Designing an antibody Fv against CitS

A protein surface that mixes charged, polar and greasy groups poses an awkward chemical problem: a binder must cover the nonpolar parts while replacing the hydrogen bonds that the rest made with water. The surface here belonged to the sensor protein CitS of Halalkalibacterium halodurans, and the sequence used may be a single domain of it.

Target sequence: AQTHEFSNKLNTISGFLQLGKIDEAVDFIQKERKIQQEWIHFFIERVNDPTVSAVLLGKISQAQELGIDVDIDPSSQLLTPLQERQQELLVTMIGNLLENAFDALLASGIENKKIYISFTDMGDDFIFEVEDNGPGIPPQLMESIFEEGFSTKEGTHRGFGLALVKKAVHELGGAIFLEEGELGGACFVLTIPKHE

Starting Fv: VH: EVQLVESGGGLVQPGGSLRLSCAASGFTFSNYAIHWVRQAPGKGLEWVARISWSGGYTRYADSVKGRFTISADTSKNTAYLQMNSLRAEDTAVYYCARGGFRYPLDYWGQGTLVTVSS VL: DIQMTQSPSSLSASVGDRVTITCRASQSIYSYVAWYQQKPGKAPKLLIYKASSLESGVPSRFSGSRSGTDFTLTISSLQPEDFATYYCQQYYSWPLTFGQGTKVEIK

Predicted structure:
């Protein structure tokens, strides 16, 4: 996934250069470096797990390419060490929750697409929240969105993202909740106990 | 169809122990938590403890921490509250309720009375 | 811990009256407030969640609202079956906390 994002950025730079748009190429490079440095600095201070940091950085970069504005609550922290299995499953869950938010926002036609992320390791749990300003989830679908194969898209595809998150959080002894977001979209909340 | 049925209440002396049960049915347990809420005679509601159905994630009120243990047996669809070192102030009707993090307590059982008295 | 300060502690009203019960949170809790009705000898029953959403099967005379950290339960036309004690409750963060309750007595 990160290899495809890197290749896409190289292609964009190459495209500007081939069209003789040198100032645009320079601006693109400077924006990407500054944005990545600001996020890297945040994650060095607030997230003590390099694998979780990498997935968040990768998803933030992907969101920028999709025209989605991502904010992280500035009080977020994940400084408590993760067990190996917690790290593996949390990375999967974060990725799938963010992909779900991307899909909902892209399908919605909403002009100002936004995702809000909050996480904490204060107390006995790791808590992760992912909120979007998309269409939300109708109450009658709240139980079905976690079922294997659920999809609101037409076609023969089977949706596995949220079902995988539910299975993963269950393995860690945690839970996932769906709430209406403050912005009218979906808010998924993961709770994961620190100790088994 | 959602049902929560408490059992195991009774009279117990100070310092004693009692185990409450909450039999649950009619919903997908992994999406919810089971809570215990108590109400002393003539008083208001006090949250006591919660457990995630799926994995033993637990939280306790300070007033019971170290004395009470919440657990669940998914094969029996039942949550338990083990109450040790009971005190007179633990006398209450104990309700179990379905809820979750940032999710309301939307279904409640009818309660079971615990009386701690000499 | 988030304190929920509920008022009044009791009130008396006649059938048909408009009744308002208030609850103030000690910090921002967004709209994560529920209201419960409890009749004597019975378990609490959820009336309102997310500050203003009516639970299924609850009569439309019940409503909830939010202004900042102040929350209000309103009964637009009190009925004899509304004699009960009402509790607000925040469910934004642990520990869950309830207001002290408001006993509504029908004259």
């Amino acid at each position: 996934a990160q290899t495809h994002e890197f290749s896409n950025k190289l292609n964009t730079i190459s495209g500007f250069l081939q069209l003789g748009k040198i100032d645009e190429a320079v601006d693109f490079i400077q924006k990407e470096r500054k944005i990545q440095q600001e996020w890297i600095h945040f994650f060095i201070e607030r997230v003590n797990d390099p694998t979780v940091s990498a997935v968040l950085l990768g998803k933030i970069s992907q969101a920028q390419e999709l025209g989605i504005d991502v904010d992280i609550d500035p009080s977020s922290q994940l400084l408590t060490p993760l067990q190996e299995r917690q790290q593996e499953l949390l990375v999967t869950m974060i990725g799938n929750l963010l992909e779900n938010a991307f899909d909902a926002l892209l399908a919605s036609g909403i002009e100002n697409k936004k995702i809000y992320i909050s996480f904490t390791d204060m107390g006995d749990d790791f808590i992760f929240e992912v909120e979007d300003n998309g269409p939300g989830i109708p109450p009658q679908l709240m139980e079905s969105i976690f079922e294997e194969g659920f999809s609101t898209k037409e076609g023969t595809h089977r949706g596995f993202g949220l079902a995988l998150v539910k299975k993963a959080v269950h393995e860690l002894g945690g839970a996932i909740f769906l709430e209406e977001g403050e912005l009218g979209g979906a808010c998924f909340v993961l709770t994961i106990p620190k100790h088994e | 169809e959602v049902q929560l049925v408490e059992s195991g209440g009774g009279l117990v002396q100070p310092g004693g122990s009692l185990r409450l049960s909450c039999a649950a049915s009619g919903f997908t347990f992994s999406n919810y938590a089971i809570h215990w809420v108590r109400q002393a005679p003539g008083k208001g509601l006090e949250w006591v403890a919660r457990i995630s159905w799926s994995g033993g994630y637990t939280r306790y009120a300070d007033s019971v921490k170290g004395r009470f243990t919440i657990s669940a047996d998914t094969s029996k669809n039942t949550a338990y509250l083990q109450m040790n070192s009971l005190r007179a102030e633990d006398t209450a009707v104990y309700y179990c309720a379905r809820g979750g993090f940032r999710y309301p307590l939307d279904y409640w059982g009818q309660g079971t009375l615990v009386t701690v008295s000499s | 811990d988030i304190q929920m300060t509920q008022s009044p502690s009791s009130l008396s009203a006649s059938v048909g009256d408009r009744v308002t019960i208030t609850c103030r949170a000690s910090q921002s809790i967004y709209s994560y407030v529920a209201w419960y009705q409890q009749k004597p000898g019975k378990a609490p029953k959820l009336l309102i969640y997310k500050a203003s959403s009516l639970e299924s099967g609850v009569p439309s005379r019940f409503s909830g609202s939010r202004s900042g950290t102040d929350f209000t339960l309103t009964i637009s036309s009190l009925q004899p079956e509304d004699f009960a004690t009402y509790y607000c409750q925040q469910y934004y963060s642990w520990p869950l906390t309830f207001g002290q309750g408001t006993k509504v007595e029908i004259k």

All structures and changes in binding were computed, and none was checked by experiment. Binder residues are marked VH or VL and numbered sequentially along each chain. Each candidate was made from, and compared with, the best design so far, called the reference. The first reference was the starting Fv, which could not be placed reliably on CitS.

When VL S31K and VL K50A were introduced, predicted binding stayed just as poor. The pair in effect moved a positive charge from CDR-L2 to CDR-L1. Neither design had a dependable pose, so there were no contacts to interpret, and the reference stood.

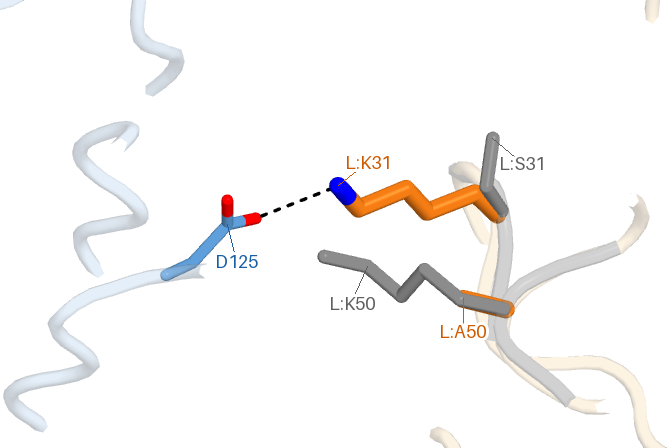
VL K50A and VL S31K with target D125, the old binder laid onto the new pose; in close-ups, old side chains are gray, new ones orange and target residues blue. Dashes in these pictures mark polar contacts in a single prediction; the description keeps to bonds found in a majority of the models.

In the candidate with VL K50A and VL S93R, the modelled hold on CitS was stronger. Its placement remained uncertain, so contacts could not explain the gain, and neither the CDR-L2 alanine nor the CDR-L3 arginine could be credited alone. Both entered the reference.

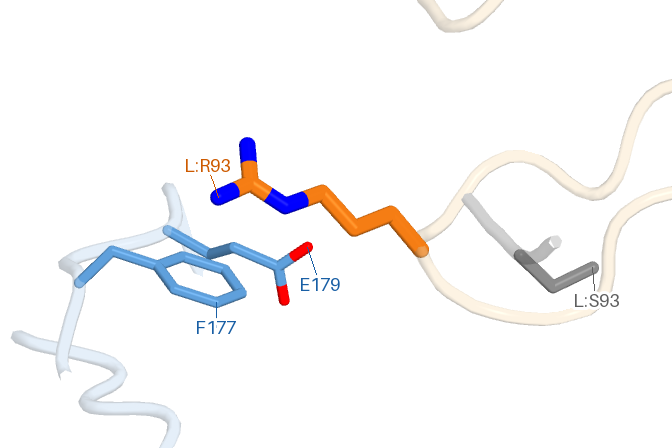
VL S93R with target F177 and E179.

Together, VH S52Y, VL E55Q and VL R93S lowered predicted affinity. They added a ring to CDR-H2 and removed charges from CDR-L2 and CDR-L3. Without a settled pose the cause stayed unknown, and the candidate was dropped.

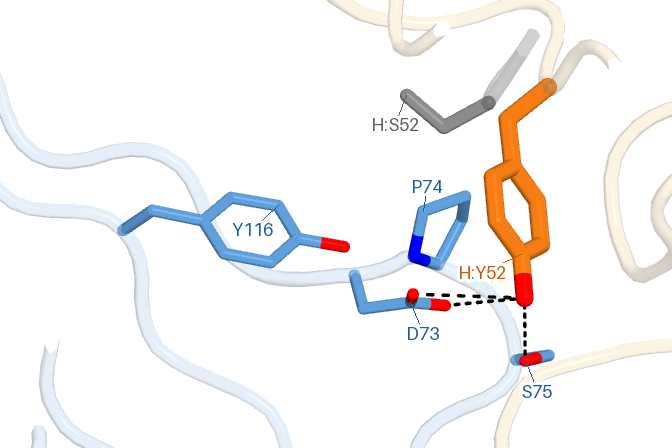
VH S52Y with target D73, P74, S75 and Y116.

VH G56K with VL R93S was expected to leave the Fv less able to bind. A positive charge appeared in CDR-H2 as one left CDR-L3, again with no trustworthy geometry. This setback shared the arginine's removal with the previous one, but neither isolated it. The reference was kept.

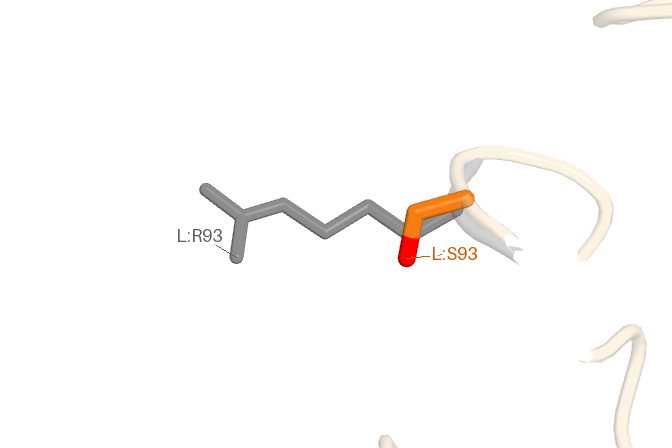
VL R93S, the old binder laid onto the new pose, with no target residue near enough to draw.

When VH A33H, VH G55K and VL R93S were introduced, predicted binding improved greatly, and a defined pose emerged. VH H33 in CDR-H1 lay against target D73 and hydrogen-bonded to it. VH K55 in CDR-H2 formed salt bridges with target D69 and D71. Supplying partners for these carboxylates plausibly anchored the Fv, although the mutations' shares could not be separated. VL S93 made no lasting contact, so this pose did not need the arginine. The candidate became the reference.

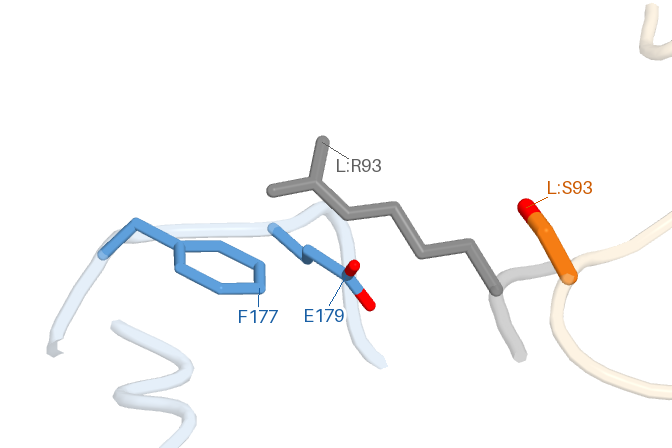
VL R93S with target F177 and E179.

In the VH R102D candidate, the computed hold was far weaker. The CDR-H3 arginine had rested on target I127 and formed salt bridges with target E129 and E179. With aspartate, the defined pose was lost. A shorter, negative side chain probably gave up the packing and turned attraction into repulsion. Arginine stayed.

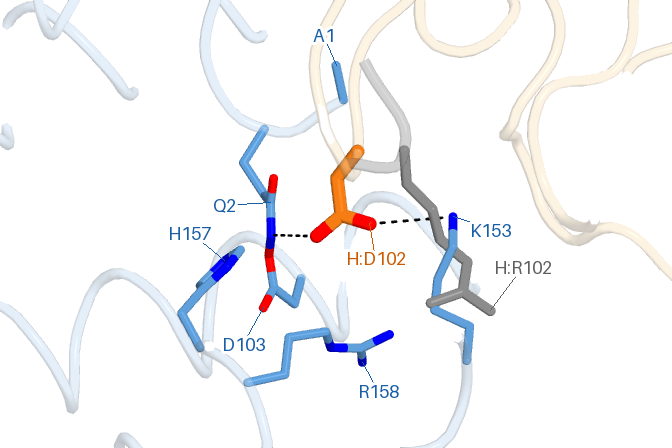
VH R102D, the old binder laid onto the new pose, with target residues including D103, K153, H157 and R158.

VH W53P raised predicted affinity slightly. Neither residue at this CDR-H2 position touched CitS consistently. Nearby, VH S52 lost its hydrogen bonds to target D73 and Y116, and VH K55 lost its salt bridge to target D69. The contacts therefore did not explain the gain, though proline may have stiffened the loop. It was carried forward.

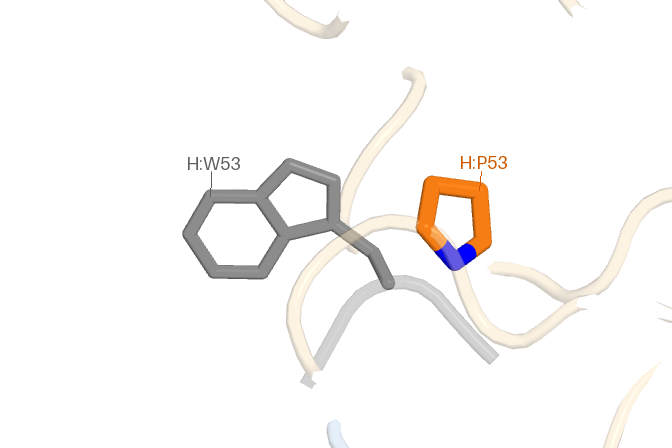
VH W53P, with no target residue near enough to draw.

VH K55H, VH Y103W and VL S53R were predicted to leave the Fv better able to bind. VH H55 traded the lysine's salt bridge with target D71 for hydrogen bonding and packing with both D71 and Y116. In CDR-H3, the larger ring of VH W103 kept the contact with target M122 and reached Q77. In CDR-L2, where serine had made no steady contact, VL R53 paired with target D124, although it sat near the like charge of target K194. VH S54 also settled against target P74. Any of these could have helped, and all three mutations were kept.

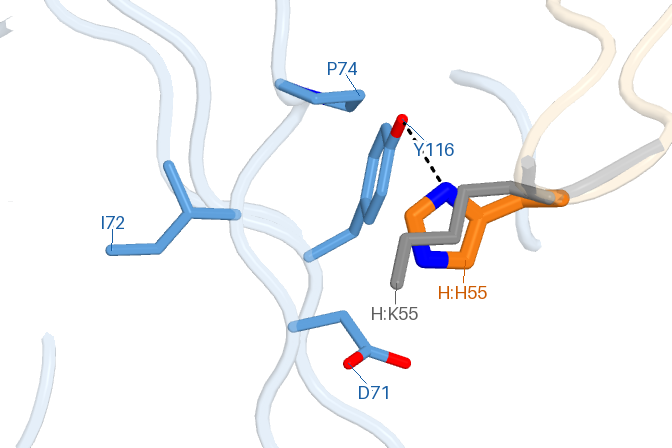
VH K55H with target D71, I72, P74 and Y116.

When VH F101Y was introduced, modelled binding improved slightly. The CDR-H3 ring still covered target S118, F119, T120, I127 and E129. A backbone hydrogen bond to target S75 persisted, while that to T120 disappeared. The tyrosine also hydrogen-bonded to target E129, suggesting that its hydroxyl suited the acidic edge of this patch. It joined the reference.

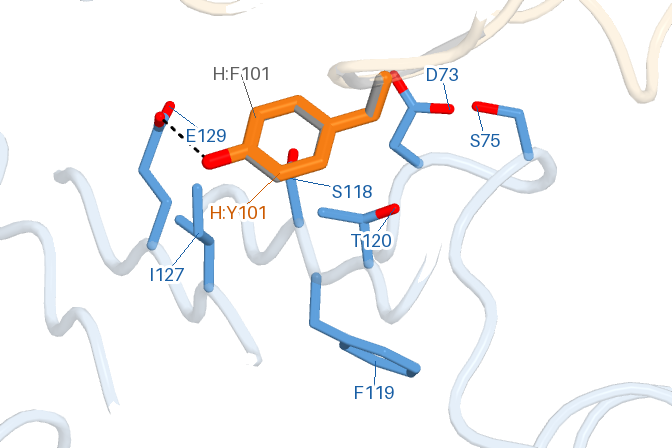
VH F101Y with target S75, S118, F119, T120, I127 and E129.

In the VL Y91H candidate, the predicted hold was about the same. The CDR-L3 tyrosine had hydrogen-bonded to the backbone of target M122, a residue the shorter histidine only grazed. VL Y32 and VL R53 gained bonds to the target backbone at G123 and M122, respectively, while VH H33, S54 and Y101 lost some packing. Gains and losses may have cancelled, and the reference stood.

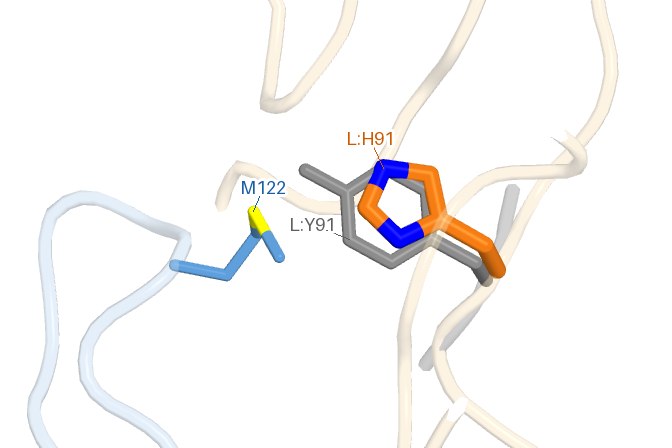
VL Y91H with target M122.

Combining VH N31D with VL Y91H left computed affinity essentially unchanged. In CDR-H1, VH N31 had packed against target P74 and shared a main-chain hydrogen bond with S75, whereas aspartate only brushed these and target R46. VL H91 again lacked the tyrosine's bond. The same substitute backbone bonds appeared, plus a salt bridge from VL R53 to target E196, perhaps offsetting these losses and reduced packing by VH R102 and VL A50. Neither mutation was kept.

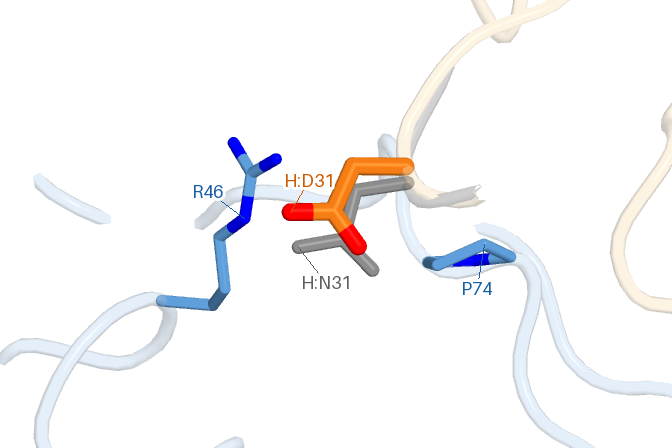
VH N31D with target R46 and P74.

VH N31D alone was expected to leave the Fv about as able to bind. The main-chain bond to target S75, which needs no particular side chain, survived. Packing on target P74, I127 and G123 decreased, while VL Y32 gained a bond to the G123 backbone. The new charge formed no salt bridge with target R46, and asparagine stayed.

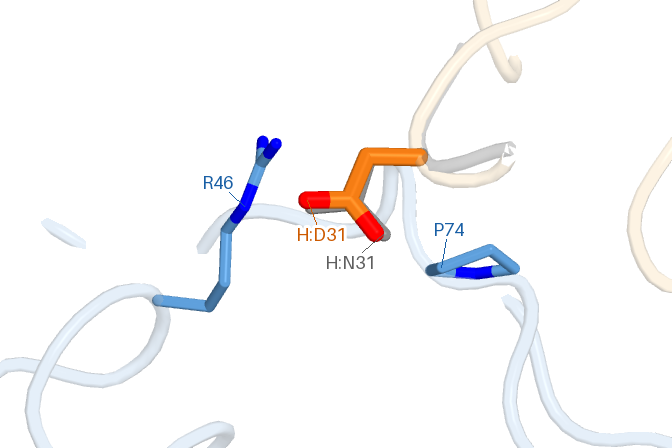
VH N31D shown beside target R46 and P74.

When VH N31D, VL R53K and VL Y91H were introduced, predicted binding hardly moved. VL K53 exchanged the salt bridge with target D124 for a bond to the M122 backbone and remained near target K194. VH D31 and VL H91 made only glancing contacts. Elsewhere some packing was lost, but VL Y32 bonded to the target G123 backbone and VL A50 shifted from G123 onto M122. This region seemed to allow comparable arrangements, and the reference was retained.

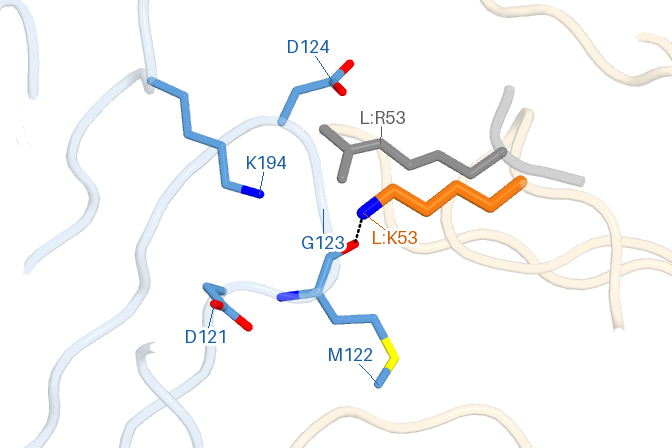
VL R53K with target M122, G123, D124 and K194.

In the VL Y91V candidate, the modelled hold was weaker. Valine lost the bond to the target M122 backbone and made no steady contact. VH N31 lost its bond to target S75, and VH S54 and Y101 lost packing, despite new contacts from VH H55, Y57 and R59. Histidine had given up the same M122 bond without evident cost, so the loss of a space-filling ring seemed the likelier cause. Tyrosine stayed.

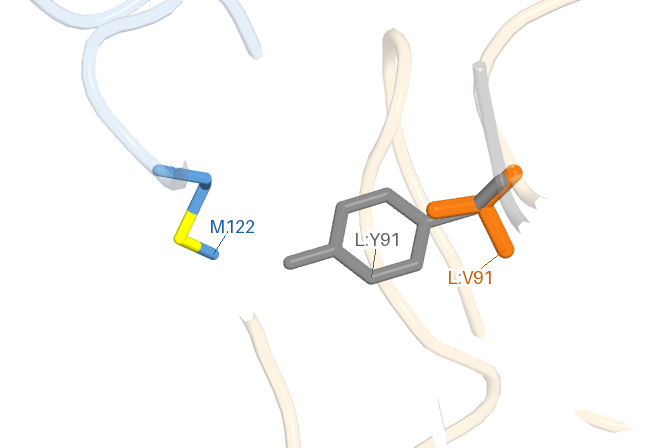
VL Y91V with target M122.

The best design overall was the reference established by VH F101Y. It carried VH A33H, W53P, G55H, F101Y and Y103W with VL K50A and S53R. Its interface was confidently modelled, and it was predicted to bind far better than the start.

Final Fv: VH: EVQLVESGGGLVQPGGSLRLSCAASGFTFSNYHIHWVRQAPGKGLEWVARISPSHGYTRYADSVKGRFTISADTSKNTAYLQMNSLRAEDTAVYYCARGGYRWPLDYWGQGTLVTVSS VL: DIQMTQSPSSLSASVGDRVTITCRASQSIYSYVAWYQQKPGKAPKLLIYAASRLESGVPSRFSGSRSGTDFTLTISSLQPEDFATYYCQQYYSWPLTFGQGTKVEIK

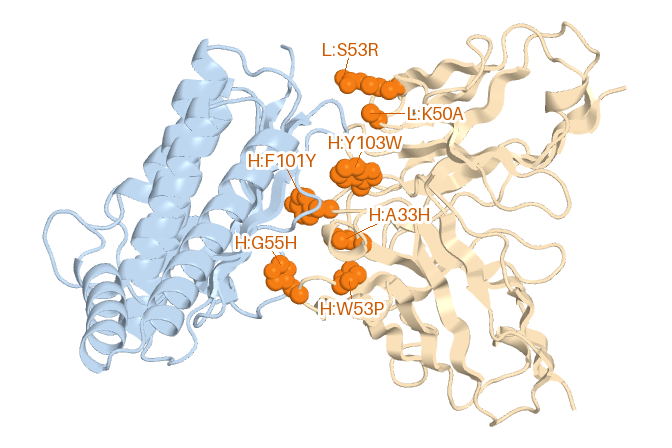
The final complex, with CitS pale blue, the Fv pale orange and side chains that differ from the start as orange spheres.

The predictions favored a binder that met the target's acids with cations and hydrogen-bond donors. The clearest case was arginine at VH 102, facing target E129 and E179. Histidines at VH 33 and 55 engaged target D73 and D71, and VL R53 engaged D124, though each arrived alongside other mutations. VH R50 and R59, never varied, paired with target E182.

Between the charges, the models favored rings: tyrosine at VH 101 across the target strands bearing T120 and I127, tryptophan at VH 103 on target M122, and tyrosine or histidine at VL 91. The unmutated tyrosines at VH 57 and VL 30, 32, 49 and 92 added further packing. An acid at VH 31 offered no predicted gain, and the changes to avoid were an acid at VH 102 and a small aliphatic side chain such as valine at VL 91.